The target was SarZ, an HTH-type transcriptional regulator. The binder, an antibody Fv, was modelled against a mostly helical site near its C-terminal end.

Target sequence: MKDQLQISQQVCFPVYVFAKEIISHYRPLLEELKLTYPQYLVMMVLWEYETQTVNQLGEKLKLDSGTLTPLLKRMEQKDFVSRVRSKVDERSVNISLTEKGKALKNKAACIPNQLMESMEVSTEDLLVLKNIITKILNK

Starting design: VH: EVQLVESGGGLVQPGGSLRLSCAASGLTLSNYFMRWVRQAPGKGLEWVSLITPSGRTYYADSVKGRFIISRHNSKNILYLQMNSLRAEDTAVYFCARDDYLVPLDVWGQGTAVTVSA VL: DIQLTQSPSFLSASVGDRVTITCRASQGITYDFAWYQQKPGRAPKLLIYALSYLQSGVPSRFSGSGSGTVFTLTISSLQPEDFATYYCQQRDKHRLTFGQGTKLEIK

Predicted complex (target, then binder):
Amino acid sequence: MKDQLQISQQVCFPVYVFAKEIISHYRPLLEELKLTYPQYLVMMVLWEYETQTVNQLGEKLKLDSGTLTPLLKRMEQKDFVSRVRSKVDERSVNISLTEKGKALKNKAACIPNQLMESMEVSTEDLLVLKNIITKILNK
Amino acid sequence: EVQLVESGGGLVQPGGSLRLSCAASGLTLSNYFMRWVRQAPGKGLEWVSLITPSGRTYYADSVKGRFIISRHNSKNILYLQMNSLRAEDTAVYFCARDDYLVPLDVWGQGTAVTVSA
Amino acid sequence: DIQLTQSPSFLSASVGDRVTITCRASQGITYDFAWYQQKPGRAPKLLIYALSYLQSGVPSRFSGSGSGTVFTLTISSLQPEDFATYYCQQRDKHRLTFGQGTKLEIK
Repeated sequence: MKDQLQISQQVCFPVYVFAKEIISHYRPLLEELKLTYPQYLVMMVLWEYETQTVNQLGEKLKLDSGTLTPLLKRMEQKDFVSRVRSKVDERSVNISLTEKGKALKNKAACIPNQLMESMEVSTEDLLVLKNIITKILNK
Repeated sequence: EVQLVESGGGLVQPGGSLRLSCAASGLTLSNYFMRWVRQAPGKGLEWVSLITPSGRTYYADSVKGRFIISRHNSKNILYLQMNSLRAEDTAVYFCARDDYLVPLDVWGQGTAVTVSA
Repeated sequence: DIQLTQSPSFLSASVGDRVTITCRASQGITYDFAWYQQKPGRAPKLLIYALSYLQSGVPSRFSGSGSGTVFTLTISSLQPEDFATYYCQQRDKHRLTFGQGTKLEIK
């Protein structure tokens, strides 16, 4: 009789391990750009939308302001972003790219394909996985 | 703005060799999976070879051991060295940009190779 | 390798018609499936990737669908510029295979 608390029987544990494995494959690629994975996510949003409030970033990345504020402060210290209080609403902070942050986009262009190559996961499997996860998260 | 331009095709005798080039502008070849695809006269498309971002290479069975794909990163040129050519290698050869999600979204115009005695 | 067989090989239709091209795979494919258009003397052009995603710049009259071993490309209202040969394609890790093509002519 298998114990329901056995690690080999868990559905959630493989998901947790896979998420960590993804981040570990990103690490060598992102170290060359001096970015952590959460910082890279912020950069991708800003490369697409240019300027965002902390709330807008949080909505897109599913992160609260308590998590984002220290992250953004570290990115400002690295000169990737600037944080400017909104002239329209002084309770709001606008996050935008510096010239250094804009230039990183060209260096990051290799990351998507290099990541997928290093993970050795088929496109078919990734698309199936994305479809399942999206359904779960959008319920 | 993104462009691939093949060159180096021509007439060659069976058993001969030929090197095709694919010059890229508006993209960095090593950011992508790059492929050669060929099309014999009046026939369909056939995949020939692949080079990955890290430089790993793969080949269709019909050309394995005879063809060598390579890339010169600083010149941004993709190559196909074709050795021991056979009549069935007669085709227009295309280079194409591949991506983990979106396959073969940029193609060159092709370069014609004719293998004839 | 996965073999792809298109039907019909040759199709004649009028401007404004709905056209359907079928591609059958020798093994099941879930998502990594694409369609290309090729006009004489030109390189192929990507139309549809990942079964049903429309490539940028491709008119919305093109659509893709299917599952398992049977996949279809549909042109909802045929235009004069759609006169071409169409290829299905699957990707299995490092290898690619194409269908043999469907030549679409206007009556």

All structures and outcomes described here were computed, with the interface assessed in predicted complexes, and none was measured. Numbering is sequential along each chain. Binder residues carry VH or VL, and unprefixed residues belong to the target.

Initially, VH N31 lay against A109 and C110, VH T52 and VH S54 hydrogen-bonded to E117, and VH R56 formed a salt bridge with E120. CDR-H3 met P112, N113, M116, T123 and L127, while CDR-L1 reached from T123 to N131. Each step was compared with the parent, the best design up to that point.

In step 1, VH S54H/L101I and VL D32R were predicted to destabilize the complex severely. The replacements removed a hydroxyl bonded to E117, reshaped the leucine beside L127 and put a long cation where aspartate had met T123. The variant could not be placed reliably, leaving the cause unresolved.

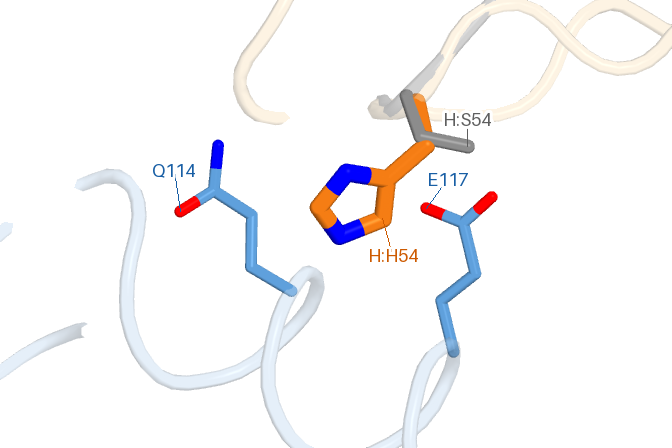
VH S54H near Q114 and E117, overlaid on the parent's pose, with the old side chain gray, the new one orange and target residues blue. Only one of the repeated predictions is pictured each time, with dashes for its possible hydrogen bonds; some don't hold up in repeat predictions, and the text doesn't count them.

In step 2, VH S54F and VL G28L came out far ahead in the prediction and gave the new parent. The phenylalanine gave up serine's side-chain hydrogen bond to E117, kept the backbone one, and spread across Q114, E117 and S118. VL L28 made no lasting contact, but nearby VL Y31 and VL D32 gained backbone hydrogen bonds to E124. Either the broader packing or an adjusted CDR-L1 may have helped.

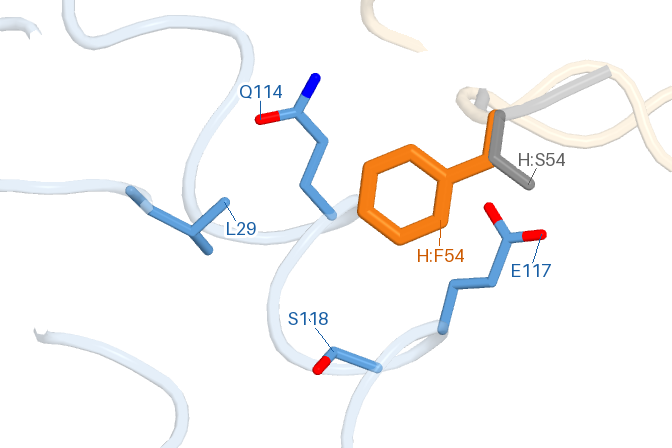
VH S54F with L29, Q114, E117 and S118.

Step 3, VH F54S with VL L28G/I29R, ranked level with the parent, which was retained. Serine recovered its bond to E117, and VL R29 rested against E124. VL A50 gained contact with L127 as VH L101 lost it, and VL T30 left V128. Since both earlier replacements were undone at no net cost, the arginine may have compensated.

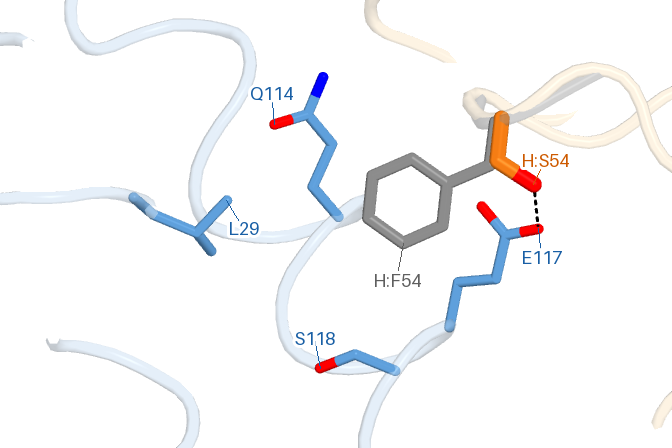
VH F54S with L29, Q114, E117 and S118.

In step 4, VH N31S/T52S was predicted to be tolerated, without displacing the parent. VH S31 lost A109 but kept C110 and the backbone bond to N113, a residue that VH Y100 now also leaned against. VH S52 preserved the hydrogen bond to E117, suggesting that a hydroxyl sufficed without threonine's methyl.

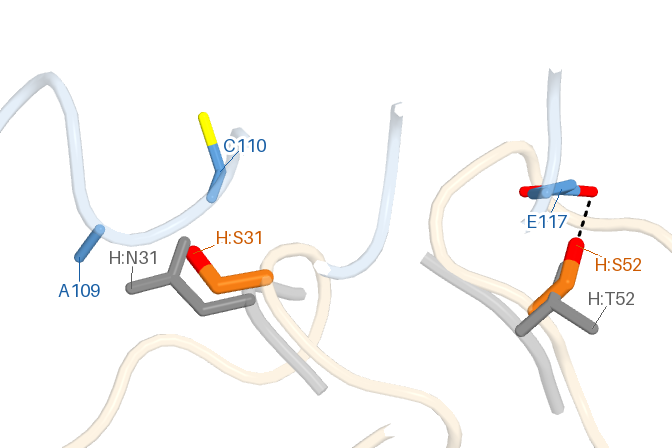
VH N31S/T52S with A109, C110 and E117.

In step 5, VH T52S/L101V and VL T30I ranked lower and were dropped. VH S52 still bonded to E117, and VL I30 kept threonine's contacts with E124 and V128. The shorter VH V101 no longer reached L127, making lost hydrophobic contact a plausible cause, although this was not isolated.

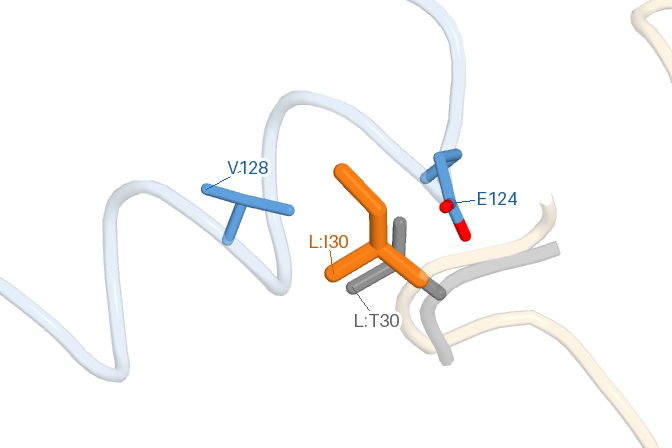
VL T30I with E124 and V128.

Step 6 combined VH D99I with VL R91L and fell far behind in the prediction. Hydrophobic side chains replaced an aspartate bonded to N113 and an arginine that grazed T123. They may have suited these polar surroundings poorly, but no dependable binding geometry emerged to show it.

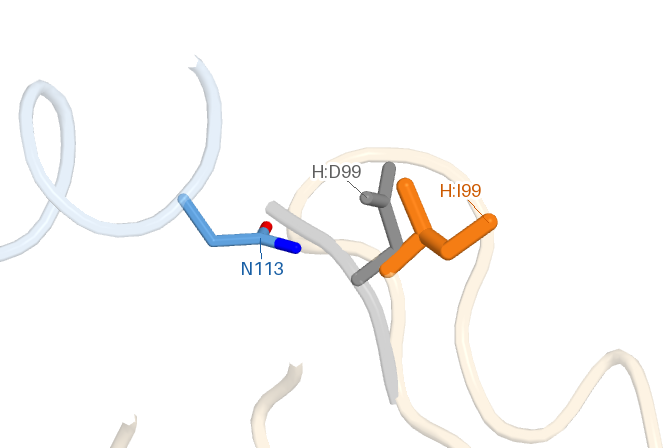
VH D99I with N113.

In step 7, VH F33Y/T52R and VL A50G were predicted to be highly damaging. VH F33 had lain against N113, VH T52 had bonded to E117, and VL A50 had brushed L127. Arginine could complement E117 in charge, yet might have been too bulky beside the added tyrosine hydroxyl. The variant's placement was too uncertain to tell.

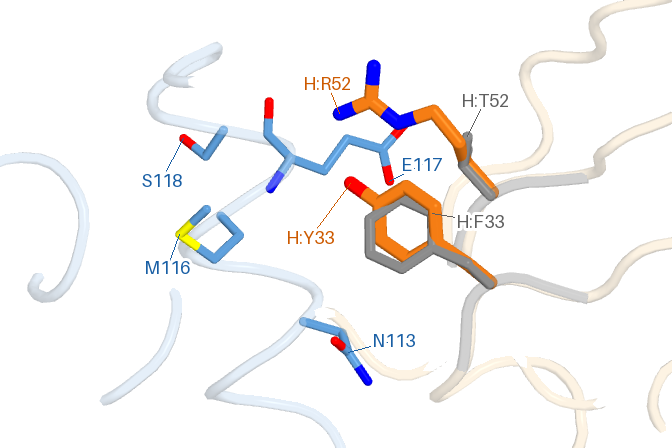
VH F33Y/T52R overlaid on the parent's pose, with N113, M116, E117 and S118.

Step 8, VH F54S with VL I29G, left the ranking essentially unchanged, and the parent stayed. Serine again traded the ring's packing for a hydrogen bond to E117, and VH N31 gained one to the C110 backbone. VL G29 lost a marginal contact with E124, while its neighbors loosened their hold on E124, L127 and V128. The phenylalanine thus appeared dispensable, at least when VL position 29 also changed.

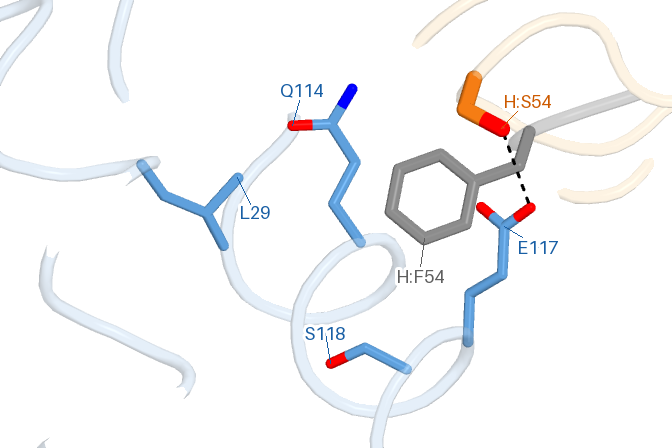
VH F54S with L29, Q114, E117 and S118.

In step 9, VH L101D and VL Y31F/R91G ranked much lower. The variant put a charge where leucine had met L127, removed the tyrosine hydroxyl that could bond to N131, and deleted the arginine side chain near T123. Aspartate beside a hydrophobic residue was a plausible liability, though no trustworthy model of the complex was obtained.

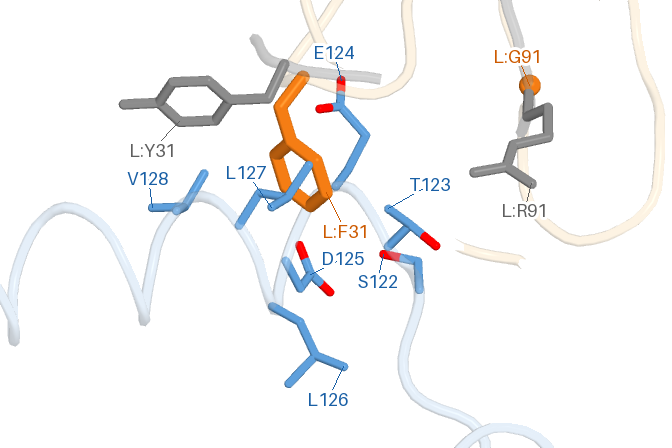
VL Y31F/R91G overlaid on the parent's pose, with target residues S122 through V128.

In step 10, VH D98N/D99G and VL Y31R were predicted to stabilize the complex, and this variant became the parent. VH position 98 remained off the interface. VH G99 gave up the bond to N113, and VH Y100 lost its backbone bonds to N113 and T123. VL R31 lay against E124, abandoning tyrosine's contacts with L127, V128 and N131. Meanwhile, VH L101 gained M116 and T123, and VH F54 exchanged S118 for L29. Better hydrophobic packing and a less negative binder facing an acidic site may have outweighed the lost bonds.

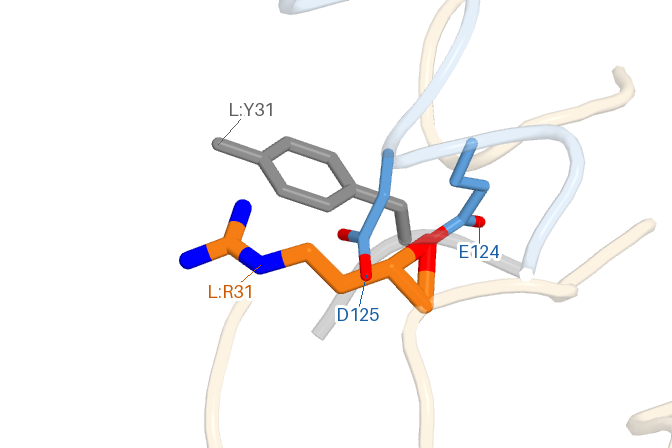
VL Y31R with E124 and D125, the earlier binder overlaid on the new pose.

Step 11 introduced VH F54L/R56Y and VL R31S, which were predicted to destabilize the complex greatly. VH L54 kept Q114 and E117 but lost L29. VH R56 had by now been forming its salt bridge with E117, which tyrosine only skimmed, and VL S31 made just glancing contact with S122 and E124. Removing both positive charges probably contributed.

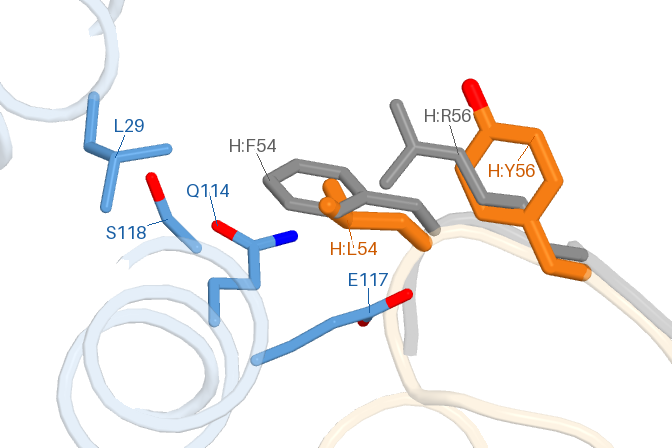
VH F54L/R56Y with L29, Q114, E117 and S118.

In step 12, VH G99D/L101P and VL R31Y came out far behind in the prediction, with no credible docked arrangement. Two replacements restored earlier residues near N113 and E124. The third put proline in place of the leucine touching M116, T123 and L127, which could have both removed packing and distorted CDR-H3.

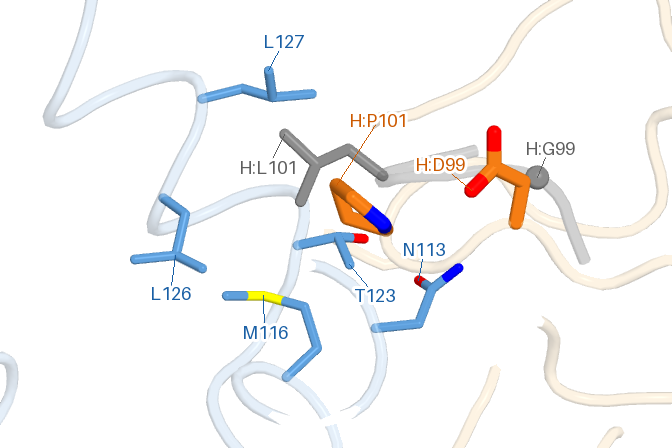
VH G99D/L101P overlaid on the parent's pose, with N113, M116, T123, L126 and L127.

Step 13, VH N31R/R56N/G99T, ranked far below the parent. It placed a long side chain by A109 and C110, removed the arginine paired with E117, and added a branched residue near N113. Crowding or the loss of charge pairing could have been responsible, but the new contacts could not be established.

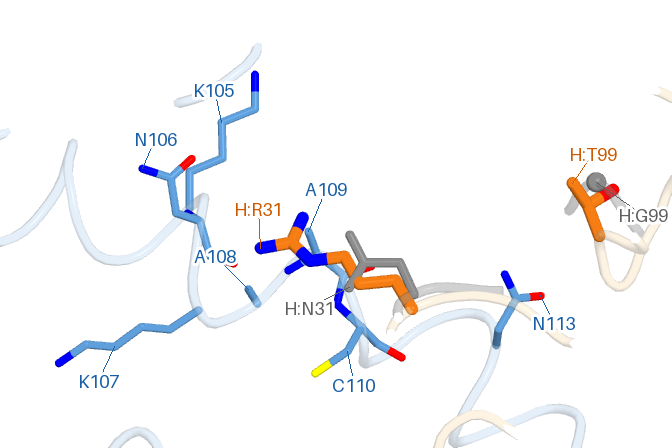
VH N31R/G99T overlaid on the parent's pose, with K105 through C110 and N113.

In step 14, VH R56L and VL D32E/F33N were predicted to be severely damaging, and the binder's position was left uncertain. Leucine could not form the salt bridge to E117. VL D32 had hydrogen-bonded to S122, T123 and the E124 backbone despite the like charge nearby, and the longer glutamate may have upset that fit. VL F33 had bonded to E124 through its backbone, so asparagine may have acted through loop shape.

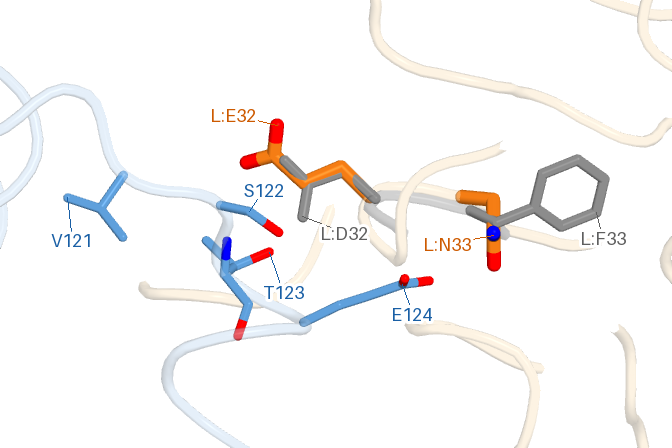
VL D32E/F33N overlaid on the parent's pose, with V121, S122, T123 and E124.

In step 15, VL L28G/I29N/T30I was predicted to be advantageous and was adopted. None of the new residues held a target contact, and among the old ones only VL T30 had grazed E124. The neighboring VL R31, however, gained contact with S122 and a salt bridge to D125, suggesting an indirect effect through CDR-L1 conformation.

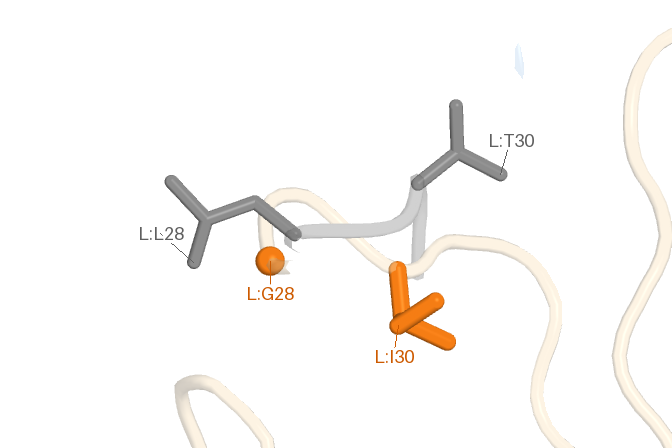
VL L28G/T30I, with no target residue close enough to be drawn.

This design was the best overall and ranked far above the start, with a confidently predicted interface. It carried VH S54F/D98N/D99G and VL I29N/T30I/Y31R.

Final design: VH: EVQLVESGGGLVQPGGSLRLSCAASGLTLSNYFMRWVRQAPGKGLEWVSLITPFGRTYYADSVKGRFIISRHNSKNILYLQMNSLRAEDTAVYFCARNGYLVPLDVWGQGTAVTVSA VL: DIQLTQSPSFLSASVGDRVTITCRASQGNIRDFAWYQQKPGRAPKLLIYALSYLQSGVPSRFSGSGSGTVFTLTISSLQPEDFATYYCQQRDKHRLTFGQGTKLEIK

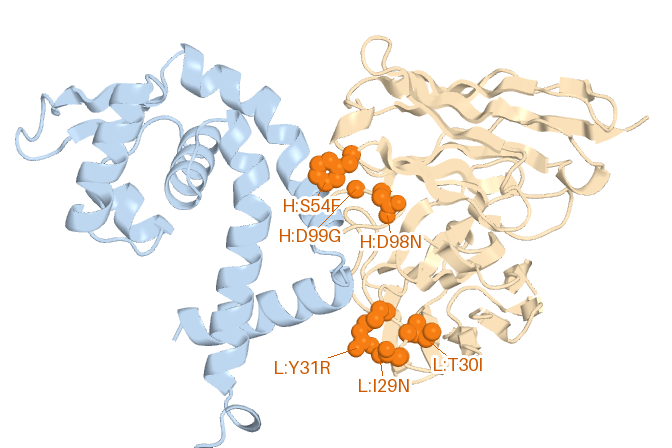
The final complex, with the target pale blue, the binder pale orange and side chains differing from the start shown as orange spheres.

For this site, the predictions favored positive charge facing the acidic residues: VH R56 at E117 and VL R31 at D125. They also favored small polar residues at VH positions 31 and 52, beside C110 and E117, and the short VL D32 bonding into the S122–E124 segment. Hydrophobic contact came from VH F33, VH Y100 and VH L101 around M116, and from VL Y49 and VL Y53 at L127. At VH position 54, phenylalanine reached L29, although serine was tolerated alongside other replacements.

The predictions argued against removing VH R56, replacing VH L101, putting a bulky residue at VH position 52 or a branched one at VH position 99, and altering VL D32 or VL R91. Because every step combined several replacements, these preferences remain inferences about individual positions.